The target is the inhibitor of vertebrate lysozyme (Ivy) from the Cyanobacteriota/Melainabacteria group.

Target sequence: MKTIKAFAVLGLLSILNACSGSAVAAENYPFEIKKANRAALRTYQKIVPATYMAMPWIYTLEGTSPPMSITKFKGKDFYYGSVCMPHNCGGNTVIFLIAKDASSAYGLLCSDSLTKGKEVEFGAHDDAAKKLMEKQLAN

Starting nanobody, numbered sequentially along the chain: QVQLVESGGALVQPGGSLRLSCAASGFTFSDYPVRWYRQAPGKEREWVAGMSVGTGIPSYEDSVKGRFTISRDDARNTVYLQMNSLKPEDTAVYYCNVYTDDDYWGQGTQVTVSS

All structures and binding changes here are computational predictions, not measurements.

## Variant 1: Ser59 to Trp

Changing Ser59 to Trp in the nanobody's CDR2 sharply decreases predicted affinity. The serine rests against Ivy's Met55, but with tryptophan there, the nanobody has no reliable modelled position on the target. The likely reason is that this spot has too little room for a large double ring.

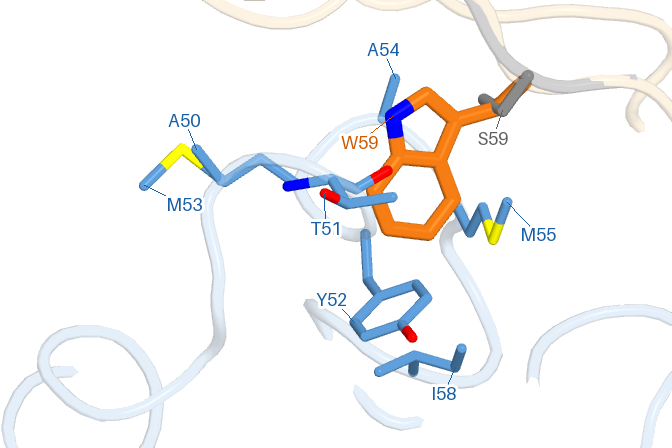
Ser59 to Trp, overlaid on the earlier pose near Ivy's Met53, Ala54 and Met55, with the old side chain gray, the new one orange and target residues blue. These views use one predicted model apiece and draw its polar contacts as dashes; the description keeps to bonds found in a majority of the models.

## Variant 2: Asp103 to Glu

Asp103 to Glu, in CDR3, is strongly disfavored by the calculation. The aspartate forms a salt bridge with Ivy's Lys34, whereas the glutamate variant yields no convincing complex. Glutamate keeps the charge and adds just one methylene group, so the reach and orientation of the acid may matter as well as its charge.

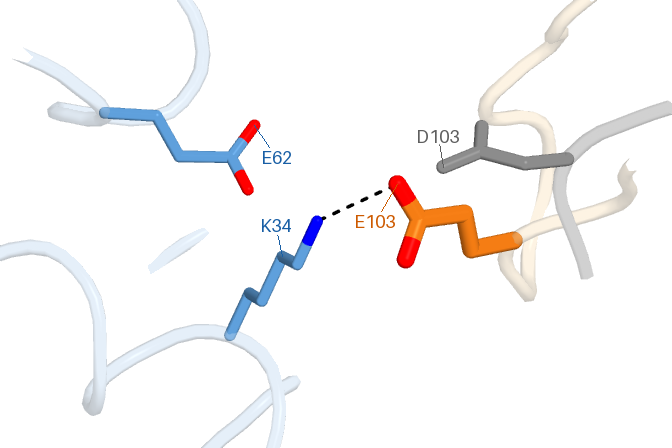
Asp103 to Glu, beside Ivy's Lys34 and Glu62.

## Variant 3: Positions 52, 57 and 99

Ser52 to Thr and Ile57 to Lys in CDR2, with Tyr99 to Phe in CDR3, are predicted to be highly deleterious. In the starting design, Ser52 grazes the target, Ile57 lies against Ivy's Ala50 and Thr51, and Tyr99 hydrogen bonds to Ivy's Gln45. The variant puts a charge at a hydrophobic contact and removes the tyrosine hydroxyl. Either could hurt, but its placement is too uncertain to tell.

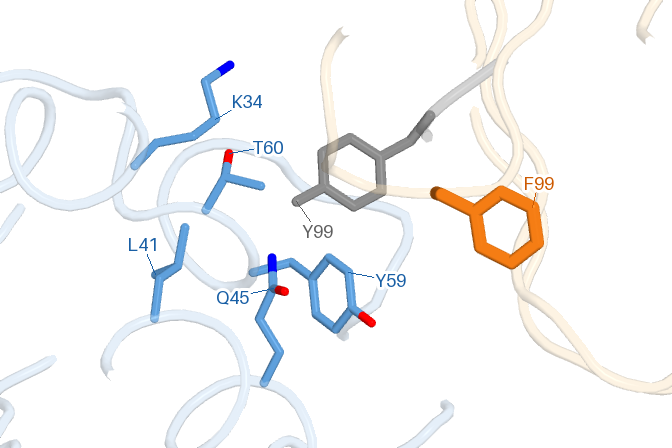
Tyr99 to Phe, among Ivy's Lys34, Leu41, Gln45, Tyr59 and Thr60.

## Variant 4: Positions 59 and 99

With Ser59 to Ala and Tyr99 to Leu, predicted affinity decreases steeply. Both side chains shrink and lose a hydroxyl, the first beside Ivy's Met55 and the second where the tyrosine lay against Ivy's Lys34, Tyr59 and Thr60. No dependable arrangement emerges to show the new contacts, and the two effects cannot be separated.

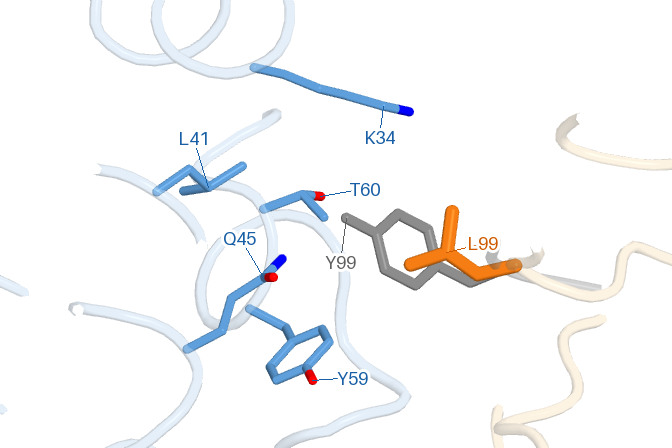
Tyr99 to Leu, overlaid on the earlier pose near Ivy's Lys34, Gln45, Tyr59 and Thr60.

## Variant 5: Positions 50, 99 and 104

Gly50 to Arg in CDR2 joins Tyr99 to Leu and Tyr104 to Ser in CDR3, and the set is predicted to be very damaging. Beforehand, Gly50 just brushes Ivy's Ala54, and Tyr104 has no lasting contact with the target. The variant cannot be placed with confidence. A long, charged arginine may not fit where glycine sat, though the other substitutions could also contribute.

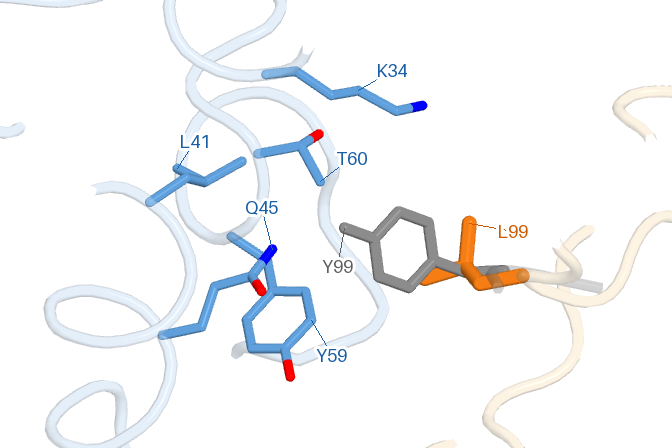
Tyr99 to Leu, superimposed on the earlier pose beside Ivy's Lys34, Leu41, Gln45 and Tyr59.

## Variant 6: Positions 57, 59 and 104

The combination of Ile57 to Pro, Ser59 to Met and Tyr104 to Phe is heavily disfavored by the calculation. The original CDR2 pair covers Ivy's Ala50, Thr51 and Met55, while the new residues have no trustworthy pose. Proline might distort the nanobody's backbone, and methionine, like tryptophan earlier, may be too large for position 59.

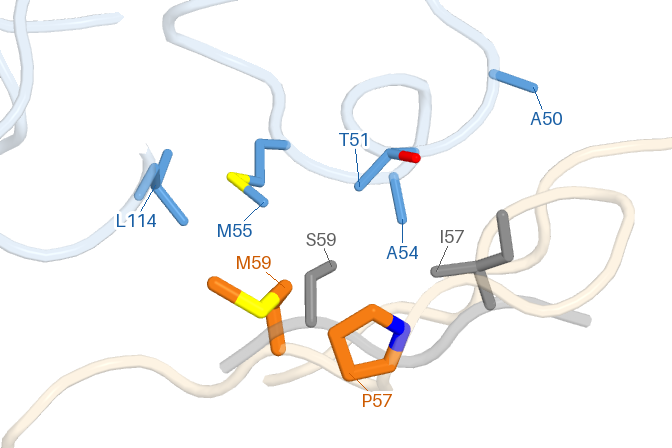
Ser59 to Met and Ile57 to Pro, near Ivy's Ala50, Thr51, Ala54 and Met55.

## Variant 7: Positions 30, 52 and 58

Ser30 to Asn in CDR1, plus Ser52 to Tyr and Pro58 to Lys in CDR2, decreases predicted affinity. Positions 30 and 58 have no steady hold on the target before or after. Tyr52 settles against Ivy's Met53, which serine only grazed, but the nanobody's framework residue Trp47 loses its packing with Ivy's Ala54. The new contact may come at a cost elsewhere. The starting nanobody remains the best design so far.

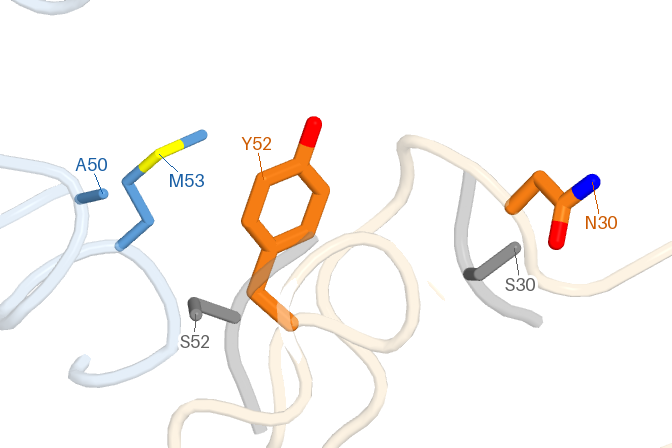
Ser52 to Tyr and Ser30 to Asn, with Ivy's Ala50 and Met53.

## Variant 8: Positions 53, 101 and 103

Val53 to Leu in CDR2, with Asp101 to Asn and Asp103 to Asn in CDR3, is predicted to be severely deleterious. Val53 hardly meets the target, but Asp101 forms salt bridges with Ivy's Arg38 and Arg42, as Asp103 does with its Lys34. Asparagine has a similar shape without the charge. Lost attraction to this basic patch is a plausible cause, although there is no reliable complex to inspect.

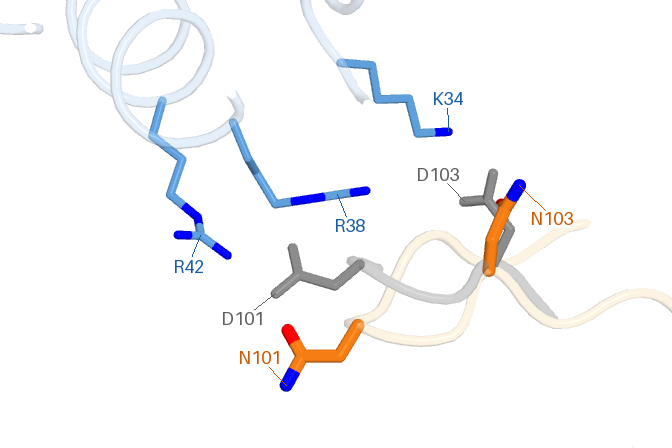
Asp101 to Asn and Asp103 to Asn, overlaid on the earlier pose by Ivy's Lys34, Arg38 and Arg42.

## Variant 9: Positions 50, 53 and 101

After Gly50 to Glu, Val53 to Ile and Asp101 to Tyr, predicted affinity decreases greatly. Tyrosine cannot replace the aspartate's salt bridges to Ivy's Arg38 and Arg42, and glutamate brings bulk and charge close to Ivy's Ala54. Both are reasonable suspects, but how this variant would sit on the target is unresolved.

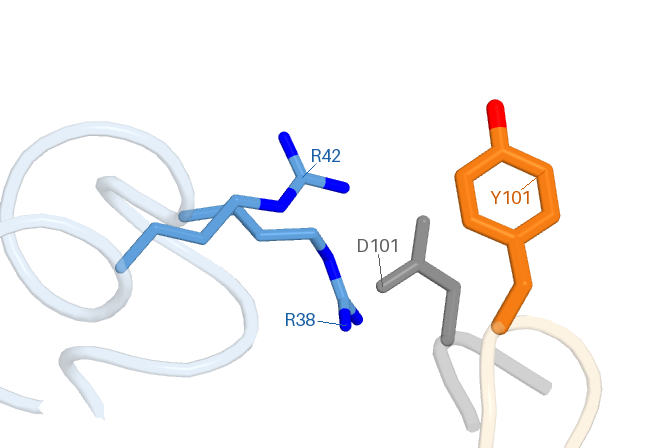
Asp101 to Tyr, laid onto the earlier pose beside Ivy's Arg38 and Arg42.

## Variant 10: Positions 32, 35 and 99

Tyr32 to Asn and Arg35 to Trp in CDR1, together with Tyr99 to Leu, are predicted to be highly beneficial. This becomes the best design so far, and all three carry forward.

Arg35 leaned only on Ivy's Pro56. Trp35 spreads across Ivy's Ala54, Pro56, Tyr59 and Thr60 and hydrogen bonds to the target backbone at Met53 and Ala54. The nanobody shifts, with Leu99 lying against Ivy's Lys34 and Arg38. Its Thr100 gains a backbone hydrogen bond to that arginine, while Trp47 gives up packing against Ivy's Ala54. Position 32 makes no steady contact either way.

Trp35 now covers target residues that Tyr99 used to touch, which may explain why Leu99 is accepted here after appearing in two disfavored variants. Still, no substitution is tested alone.

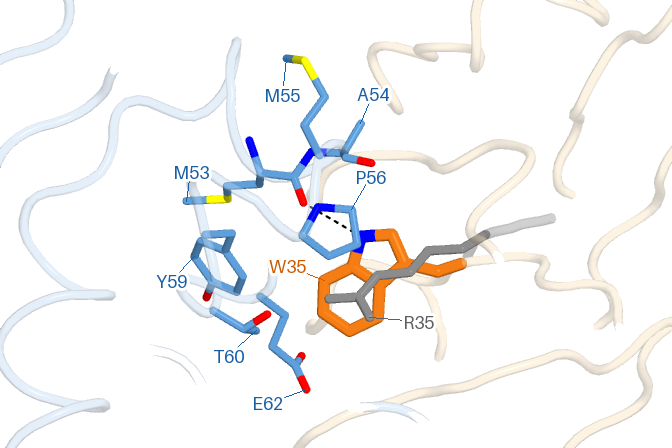
Arg35 to Trp, among Ivy's Met53, Ala54, Pro56, Tyr59 and Thr60.

## Variant 11: Positions 35 and 99

Returning Trp35 to Arg while changing Leu99 to Phe is strongly disfavored by the calculation. Arginine makes a salt bridge with Ivy's Glu62 and a hydrogen bond to its Thr60, but loses the target's Tyr59 and the backbone hydrogen bonds. It also sits near Ivy's positively charged Lys34. Phe99 adds contacts with Ivy's Leu41, Gln45 and Thr60. Repulsion and lost tryptophan packing may outweigh these additions, or the phenylalanine may itself fit poorly.

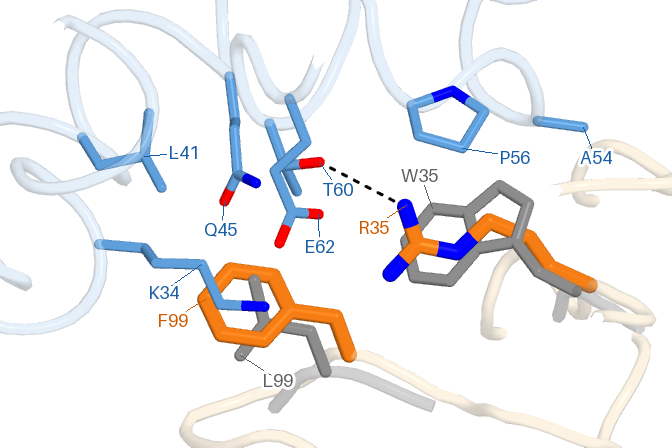
Trp35 to Arg and Leu99 to Phe, near Ivy's Lys34, Leu41, Pro56, Thr60 and Glu62.

## Variant 12: Thr100 to Asp

The single CDR3 substitution Thr100 to Asp brings a large decrease in predicted affinity. Threonine hydrogen bonds to Ivy's Arg38 through its own backbone, and the aspartate variant finds no well-defined position. An acid near arginines looks attractive, so the contacts do not explain this result. One possibility is that aspartate changes the shape of the loop.

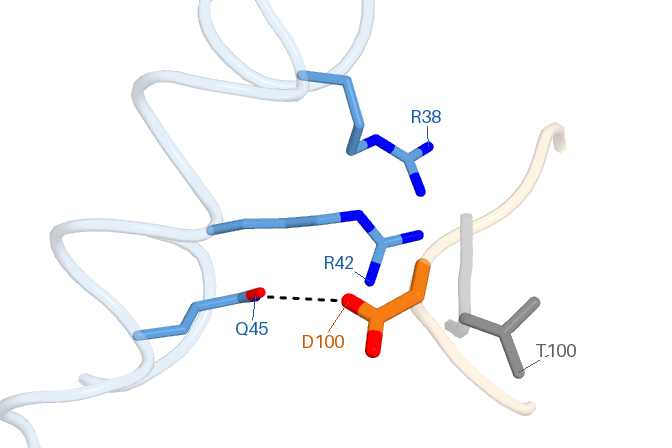
Thr100 to Asp, beside Ivy's Arg38, Arg42 and Gln45.

## Variant 13: Positions 33 and 59

With Pro33 to Val in CDR1 and Ser59 to Ala in CDR2, predicted affinity increases, and both join the best design so far. Valine keeps proline's contacts with Ivy's Met53 and Tyr59. Alanine retains Ivy's Met55 and adds its Ala54, suggesting that a small nonpolar group suits this hydrophobic stretch.

There are losses too. Trp35 gives up its hydrogen bond to Ivy's Met53 and its packing with Ivy's Ala54, and Trp47 no longer hydrogen bonds to that alanine's backbone. The contacts therefore only partly explain the gain, which could come from either substitution.

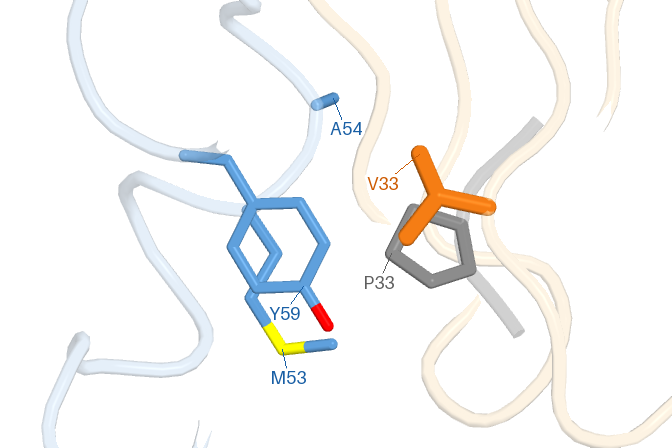
Pro33 to Val, with Ivy's Met53, Ala54 and Tyr59.

## Variant 14: Positions 59 and 99

Pairing Ala59 to Val with Leu99 to Phe is predicted to be very damaging. Alanine fits against Ivy's Ala54 and Met55, and leucine against its Lys34 and Arg38. With both enlarged, no credible complex emerges. Crowding is a reasonable guess, in line with the earlier variants carrying tryptophan or methionine at position 59.

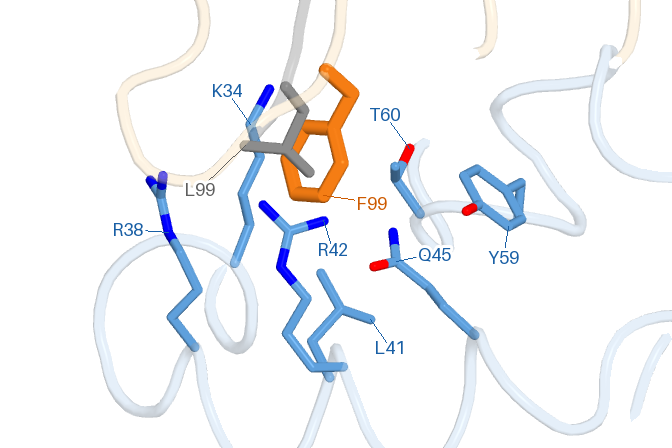
Leu99 to Phe, among Ivy's Lys34, Arg38, Leu41, Gln45 and Thr60.

## Variant 15: Positions 33 and 99

Reverting Val33 to Pro alongside Leu99 to Phe sharply decreases predicted affinity. Proline touches the same target residues as valine, and phenylalanine again extends to Ivy's Leu41, Gln45 and Thr60. Trp35 and Trp47 recover the contacts lost in variant 13, while Ala59 loses Ivy's Ala54. These changes do not readily explain so large a drop. Phe99 recurs in disfavored variants, making it a suspect, though always with other substitutions.

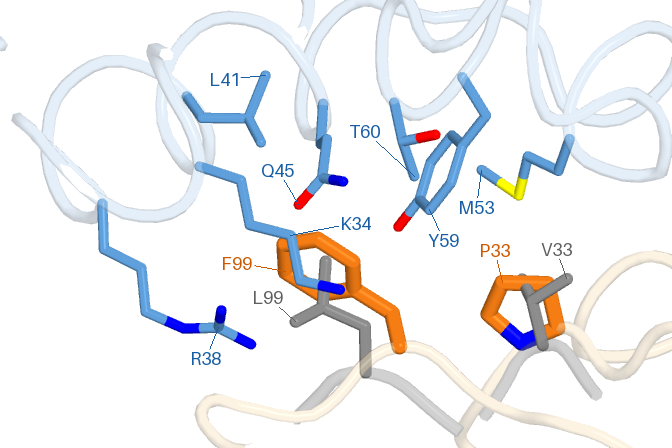
Leu99 to Phe and Val33 to Pro, near Ivy's Lys34, Arg38, Leu41, Met53 and Tyr59.

## Variant 16: Ser52 to Leu

Ser52 to Leu, in CDR2, is predicted to be advantageous and is kept in the best design so far. Serine only skimmed Ivy's Met53 and Ala54, whereas leucine nestles against its Ala50 and Met53. Here the gain belongs to one substitution. The longer hydrophobic side chain probably covers nonpolar surface that serine could scarcely reach, and no contact is lost elsewhere.

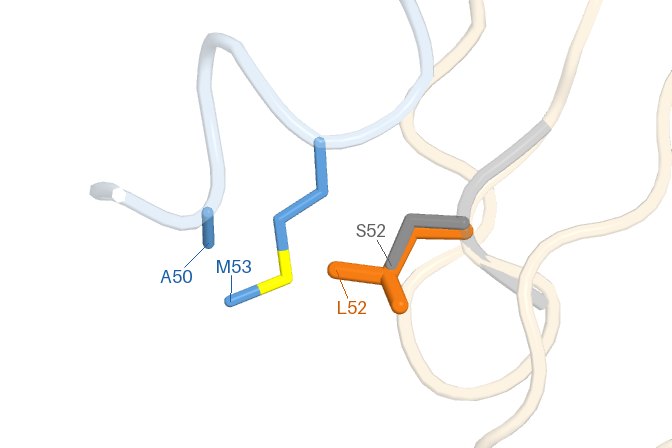
Ser52 to Leu, beside Ivy's Ala50 and Met53.

## Variant 17: Positions 57, 99 and 103

Together, Ile57 to Trp, Leu99 to Met and Asp103 to Ser are predicted to be strongly deleterious. Position 57 trades Ivy's Ala50 for its Thr51, and methionine keeps leucine's partners. Ser103 loses the salt bridge to Ivy's Lys34 and barely reaches that residue, while the nanobody's framework Asp62 gains a hydrogen bond to Ivy's Asn88. The missing salt bridge is a likely contributor, given how sensitive position 103 is in variant 2.

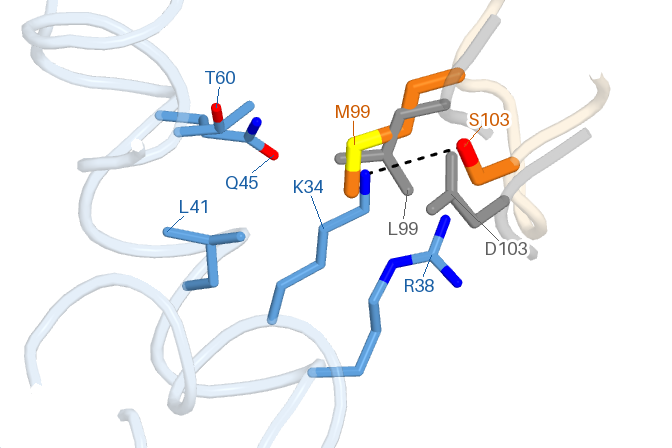
Leu99 to Met and Asp103 to Ser, near Ivy's Lys34, Arg38, Leu41, Gln45 and Thr60.

## The resulting design

Variant 16 is the best overall, with predicted affinity far above that of the starting nanobody. It carries Tyr32 to Asn, Pro33 to Val, Arg35 to Trp, Ser52 to Leu, Ser59 to Ala and Tyr99 to Leu, and its interface is modelled with confidence.

Final sequence: QVQLVESGGALVQPGGSLRLSCAASGFTFSDNVVWWYRQAPGKEREWVAGMLVGTGIPAYEDSVKGRFTISRDDARNTVYLQMNSLKPEDTAVYYCNVLTDDDYWGQGTQVTVSS

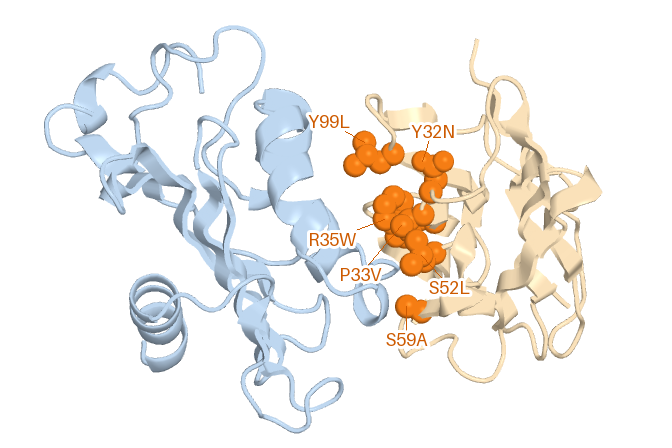
The final complex, with Ivy pale blue, the nanobody pale orange and side chains that differ from the start as orange spheres.

## What Ivy wants from a binder

Along Ivy's stretch from Ala50 to Thr60, the predictions favor nonpolar side chains of well-matched size. The nanobody's Trp35 offers a broad ring to Ivy's Pro56, Tyr59 and Thr60, plus a hydrogen bond to the target backbone. Val33 and Leu52 meet Ivy's Met53, Ile57 meets its Ala50, and Trp47 and a small Ala59 cover its Met55.

At Ivy's basic patch, the predictions favor precisely placed acids: Asp101 facing the target's Arg42 and Asp103 facing its Lys34. With Trp35 present, Leu99 lies along Ivy's Lys34 and Arg38, and Thr100 supplies a backbone hydrogen bond.

The clearest changes to avoid, each disfavored on its own, are tryptophan at nanobody position 59, an extra aspartate at 100 and the longer glutamate at 103. Combined substitutions also argue, less directly, against large charged residues at 50, phenylalanine at 99, and removing the charge at 101 or 103.